# Shaping a nanobody's loops against a DUF3240 protein

The target is a DUF3240 domain-containing protein from Hyphomicrobiales bacteria. The nanobody sits against a helical surface that mixes charged and hydrophobic side chains.

Target sequence: MQIVEVFLPLDTGSGIPIEPEIIEGIVGGLADRFGGATAFTRAPADGLWKQGATMQKDRILIIEVMVSELDQGWWKKYRTKLEREFEQDEVLIRVTSCRTI

Starting nanobody: EVQLVESGGGLVKPGGSLRLSCAASGFIEEMDVMAWFRQAPGKEREFVSAIDDGGFPGYADSVKGRFTISRDNAKNSLYLQMNSLRAEDTAVYYCARQDGLSDYSAEKFYEYWGQGTLVTVSS

Numbering runs sequentially along each chain, with no antibody scheme. At the start, the binder's M31 in CDR1 rests against target W74, K77, Y78 and K81. CDR2 meets target R33, while CDR3 reaches across target G25, G28 and D32 and over to L82 and E85.

All structures and binding effects here are computed, so however plausible, they remain unmeasured predictions. Each variant adds a single binder mutation to the baseline, the best design so far.

## CDR2 beside target R33 and W74

D53->T is predicted to leave binding about the same. The aspartate only grazes target W74 and threonine finds no steady partner, so little seems to be at stake. The baseline stays.

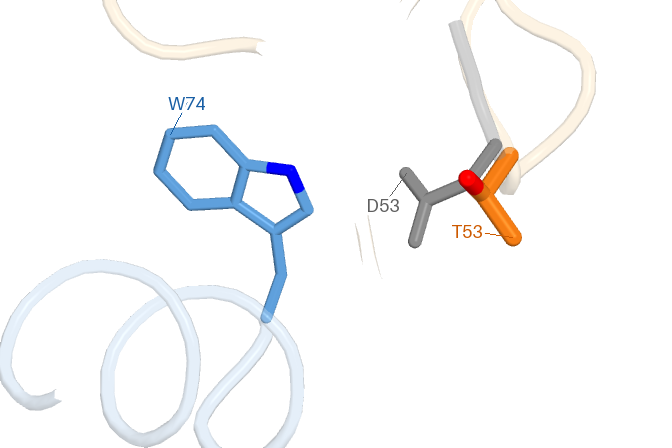
D53->T near target W74, with the old side chain in gray, the new one in orange and target residues in blue. Only one of the repeated predictions is pictured each time, with dashes for its possible hydrogen bonds; the text goes by what most predictions agree on, which may be fewer bonds.

For D52->I, predicted affinity is lower, and D52 is kept. The aspartate forms a salt bridge with target R33, which isoleucine cannot do. That is only a possible cause, because the variant cannot be placed reliably on the target.

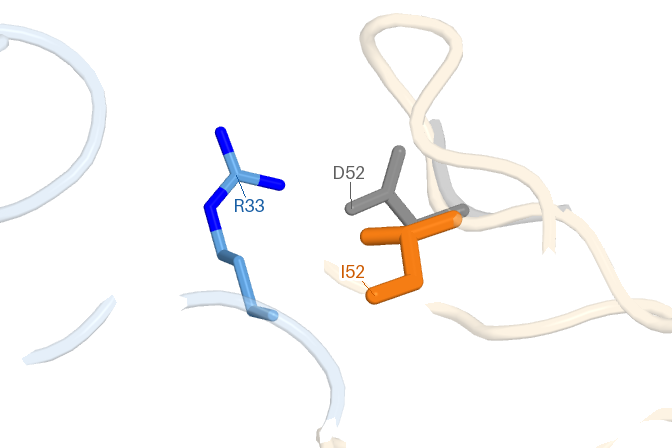
D52->I beside target R33, with the variant overlaid on the baseline's pose.

D52->W has an essentially neutral predicted effect and is not adopted. Tryptophan also gives up the salt bridge, but it lies against target R33 and W74. Its broad ring may recover through packing what is lost with the charge.

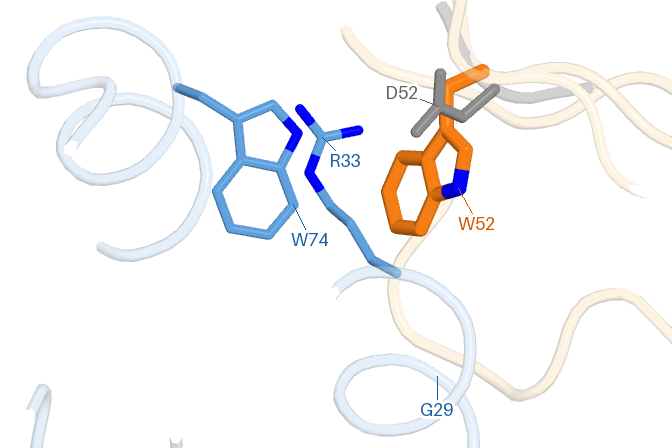
D52->W with target G29, R33 and W74.

## CDR3 across the helices, and the neighboring CDR2

G100->F is predicted to improve binding greatly, and it becomes the baseline. Glycine makes no lasting contact, whereas phenylalanine settles against target I26, K81 and L82, probably burying hydrophobic surface that was going unused.

Other contacts shift too. The binder's E29 and D53 gain salt bridges to target R84 and R33, respectively, and its D99 no longer sits near the like charge of target E85. Binder L101 trades target K81 and E85 for W74.

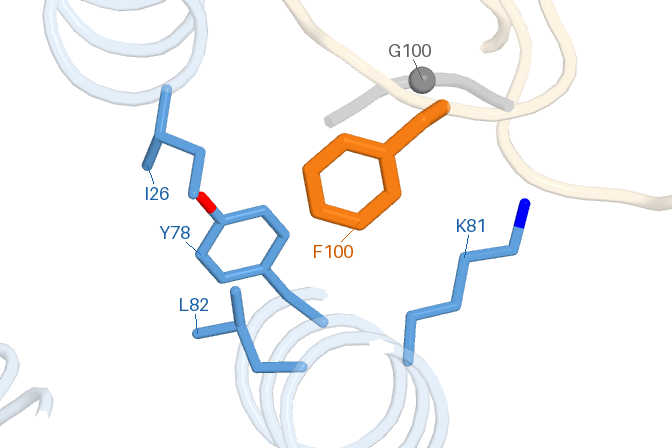
G100->F among target I26, Y78, K81 and L82.

With G54->A, the predicted effect is strongly negative, so glycine stays. Both residues merely brush target R33. Elsewhere, binder M31 loses a backbone hydrogen bond to target K81, and binder K108 meets target E21. These changes hardly explain so large a drop; perhaps the loop needs a backbone shape that favors glycine.

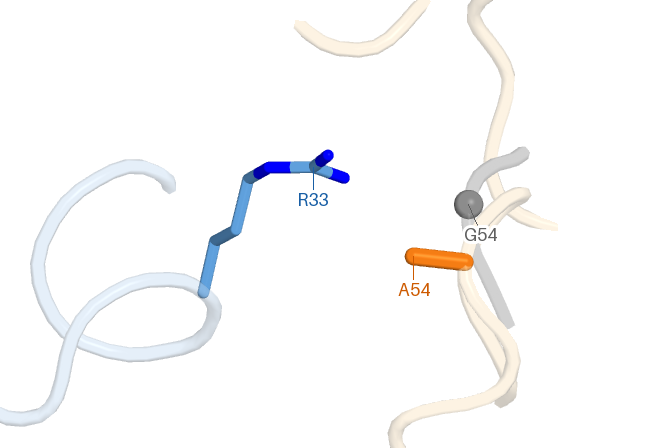
G54->A next to target R33.

L101->G is expected to reduce affinity and is set aside. Leucine leans on target W74, while glycine just skims target G29, and the salt bridge from binder E29 to target K81 disappears. Removing the side chain likely leaves hydrophobic surface uncovered.

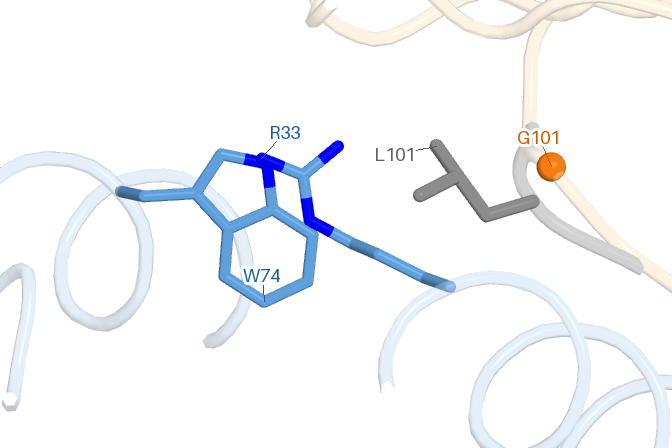
L101->G with target R33 and W74.

Predicted affinity is much lower for D53->W, so the baseline holds. The aspartate's salt bridge with target R33 gives way to a glancing contact with target K77. Losing that pairing may contribute, as may the difficulty of fitting so large a ring here.

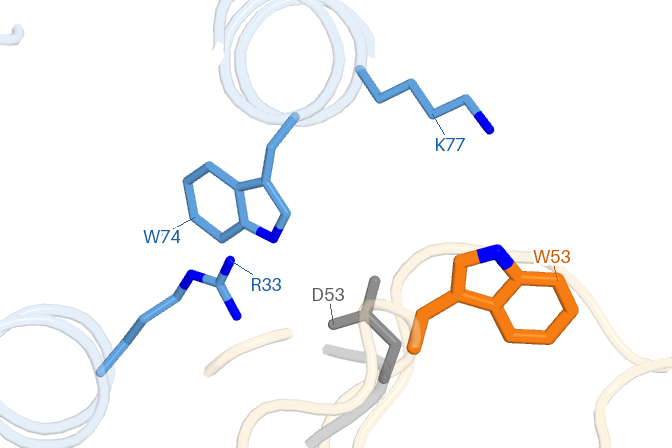
D53->W alongside target R33, W74 and K77.

## Around target G28 and D32

D103->S is expected to enhance affinity and is carried forward. Both residues lie against target G28 and form a backbone-to-backbone hydrogen bond with target G25. The aspartate, however, holds a negative charge close to target D32, and serine probably helps by relieving that repulsion.

Binder L101 also gains contact with target G29 and L30, and binder D52 adds packing against target R33. In exchange, binder M31 loses its backbone hydrogen bond to target K81, and binder Y104 leaves target G29.

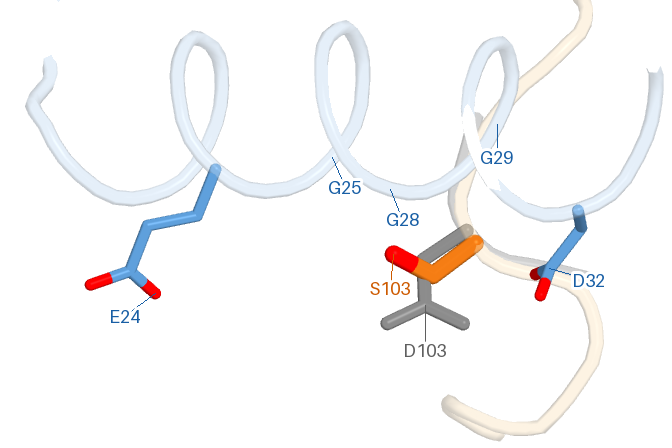
D103->S with target E24, G25, G28, G29 and D32.

G58->L leaves predicted affinity about level and is not kept. Leucine reaches target D32, where glycine had no stable contact, and binder S103 gains a hydrogen bond to the same residue. Other packing comes and goes, and a greasy side chain presumably earns little against a carboxylate.

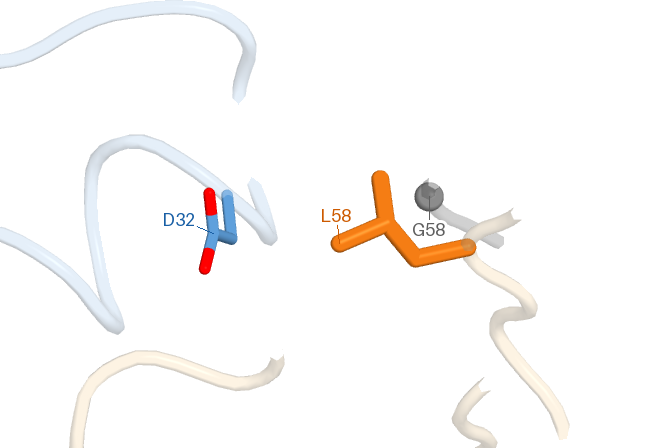
G58->L beside target D32.

## CDR1 and CDR3 along target Y78 and K81

M31->W is predicted to impair binding severely, so methionine remains. It fits against target W74, K77, Y78 and K81, while tryptophan keeps none of these contacts. Binder E30 also loses its backbone hydrogen bond to target K81, and binder F100 comes off target Y78. A rigid, bulky ring apparently cannot follow the surface as flexible methionine does.

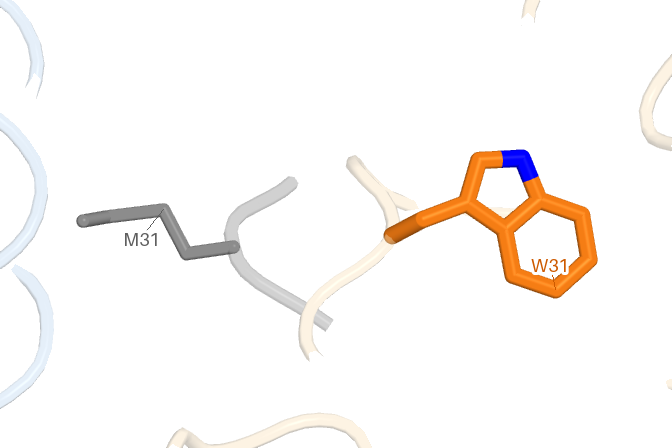
M31->W, with the baseline binder overlaid on the variant's pose and no target residue near enough to draw.

L101->P makes little difference to predicted binding, and leucine is retained. Leucine touches target G29, L30, R33 and W74; proline meets target Y78 and K81 instead, and binder K108 gains a salt bridge to target E24. One set of packing contacts seems able to stand in for another.

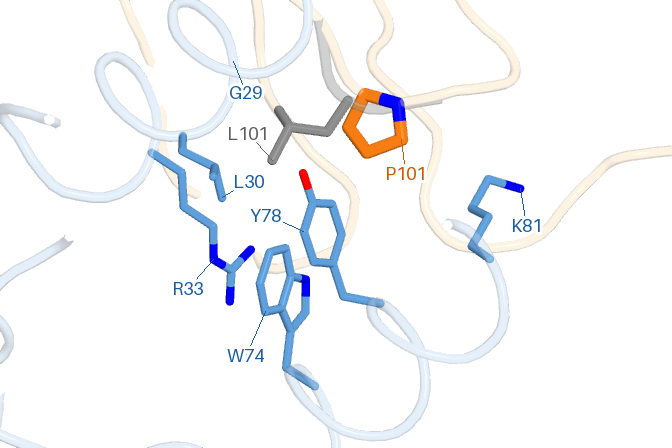
L101->P among target G29, L30, R33, W74, Y78 and K81.

For F100->I, the predicted effect is roughly neutral, leaving F100 in place. The ring now contacts target Y78, K81 and L82, while isoleucine rests on target K81 and E85. This suggests that hydrophobic bulk matters more here than aromaticity.

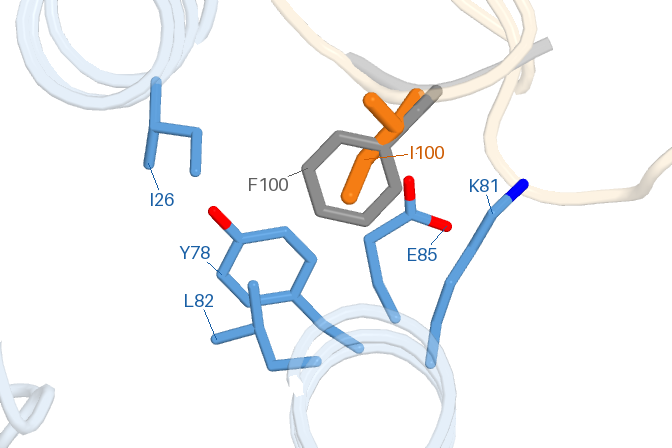
F100->I with target I26, Y78, K81, L82 and E85.

The predicted effect of L101->N is negative, and the baseline is unchanged. Leucine's packing against target G29, L30, R33 and W74 gives way to scattered, faint contacts. Binder E29 and E30 lose their bonds to target K81, although M31 regains one. Asparagine is close to leucine in size but polar, so together with glycine and proline it points to a need for nonpolar packing.

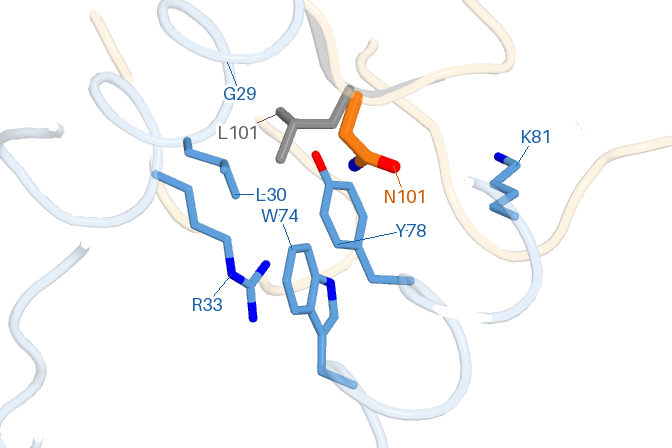
L101->N amid target G29, L30, R33, W74, Y78 and K81.

## Polar side chains across the loops

S103->A is expected to leave affinity much as it is, and serine stays. Alanine preserves both the backbone hydrogen bond to target G25 and the contact with target G28. The hydroxyl looks dispensable, which supports the idea that serine's advantage over aspartate lies in shedding the charge.

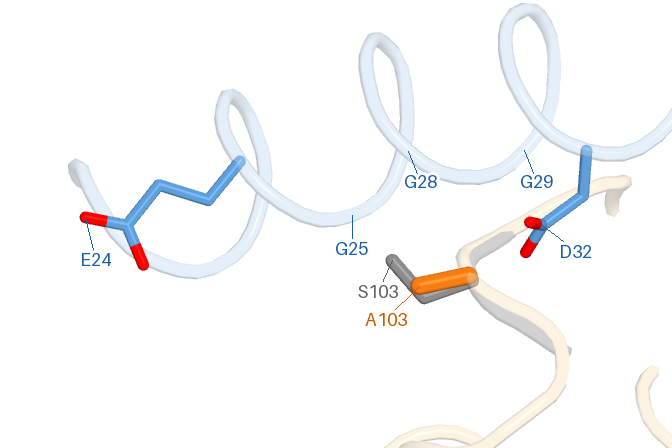
S103->A near target E24, G25, G28, G29 and D32.

With D53->F, predicted affinity barely moves, and the mutation is dropped. In this baseline the aspartate only grazes target W74, and phenylalanine makes no consistent contact. Binder E30 and D99 lose backbone hydrogen bonds to target K81 at no evident cost. Since threonine and phenylalanine are tolerated, tryptophan's penalty may reflect its greater size or the baseline it was made in.

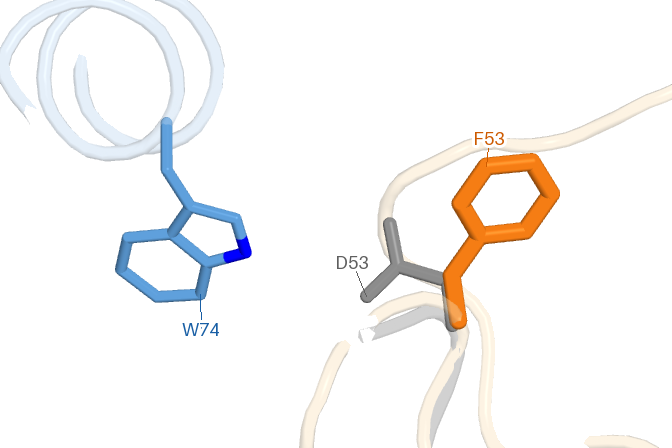
D53->F beside target W74.

E30->D brings no appreciable change in predicted binding, so glutamate remains. The shorter aspartate keeps the salt bridge to target K77 and the backbone hydrogen bond to target K81. Either acid appears to have enough reach.

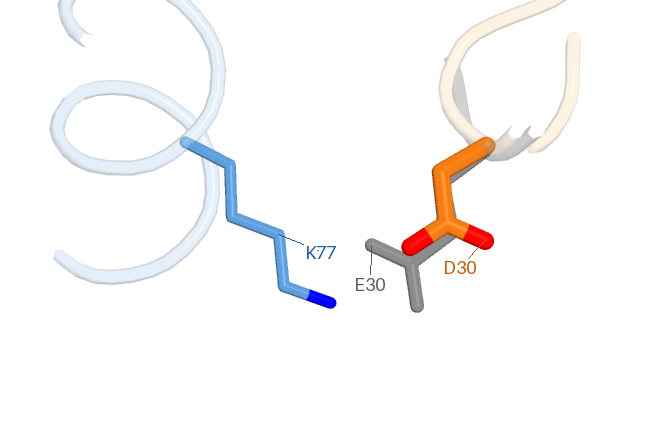
E30->D with target K77.

## Along the helix from target R33 to G25

F56->L is expected to reduce affinity sharply, and F56 is kept. Both side chains sit against target R33, but only phenylalanine offers an aromatic face to the arginine, so a lost cation-pi interaction is a plausible cause. Packing also loosens between binder D52 and target R33, and between binder F100 and target Y78.

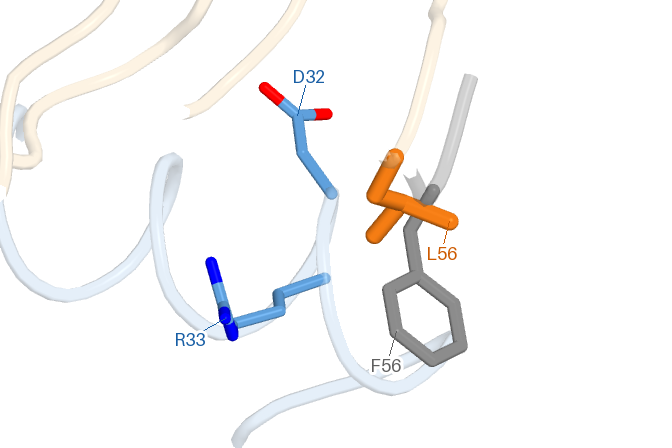
F56->L next to target D32 and R33.

Predicted affinity is higher with S102->Y, which joins the baseline. Serine contacts only target G25; tyrosine keeps that contact, extends to target I26 and forms a hydrogen bond with target E85. A ring with a polar tip seems well suited to this mixed surface. Binder L101 also picks up target Y78, and binder F109 shifts from target E21 to I22.

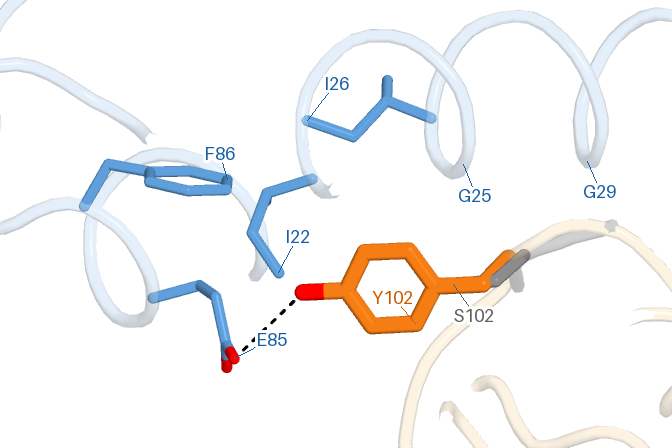
S102->Y among target I22, G25, I26, G29, E85 and F86.

## What this target wants from a binder

The best design overall combines G100->F, D103->S and S102->Y. Its predicted affinity is far higher than that of the starting nanobody, and its interface is modelled with confidence.

Final nanobody: EVQLVESGGGLVKPGGSLRLSCAASGFIEEMDVMAWFRQAPGKEREFVSAIDDGGFPGYADSVKGRFTISRDNAKNSLYLQMNSLRAEDTAVYYCARQDFLYSYSAEKFYEYWGQGTLVTVSS

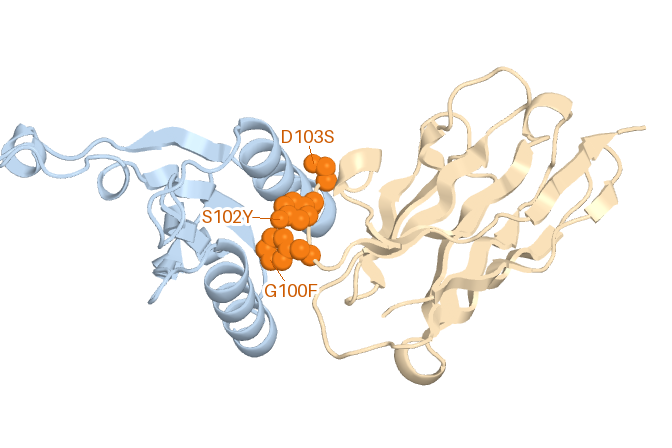
The whole final complex, with the target in pale blue, the binder in pale orange and side chains that differ from the start as orange spheres.

The predictions favor a CDR3 that covers the hydrophobic surface of the helices. That means a substantial nonpolar side chain, F or I, at binder position 100 near target K81, and a nonpolar one, L or P, at 101. They also favor tyrosine at 102, reaching target I26 and E85, and a small neutral residue, S or A, at 103 beside target D32.

In the other loops, the models prefer flexible M31 against target W74, K77, Y78 and K81, aromatic F56 against target R33, and glycine at 54. Binder position 52 can engage target R33 through either aspartate's charge or tryptophan's ring.

The choices to avoid, on these predictions, are tryptophan at binder positions 31 and 53, alanine at 54, leucine at 56, glycine at 100, glycine or asparagine at 101, and a negative charge at 103. Isoleucine at 52 is also disfavored, though its pose is uncertain.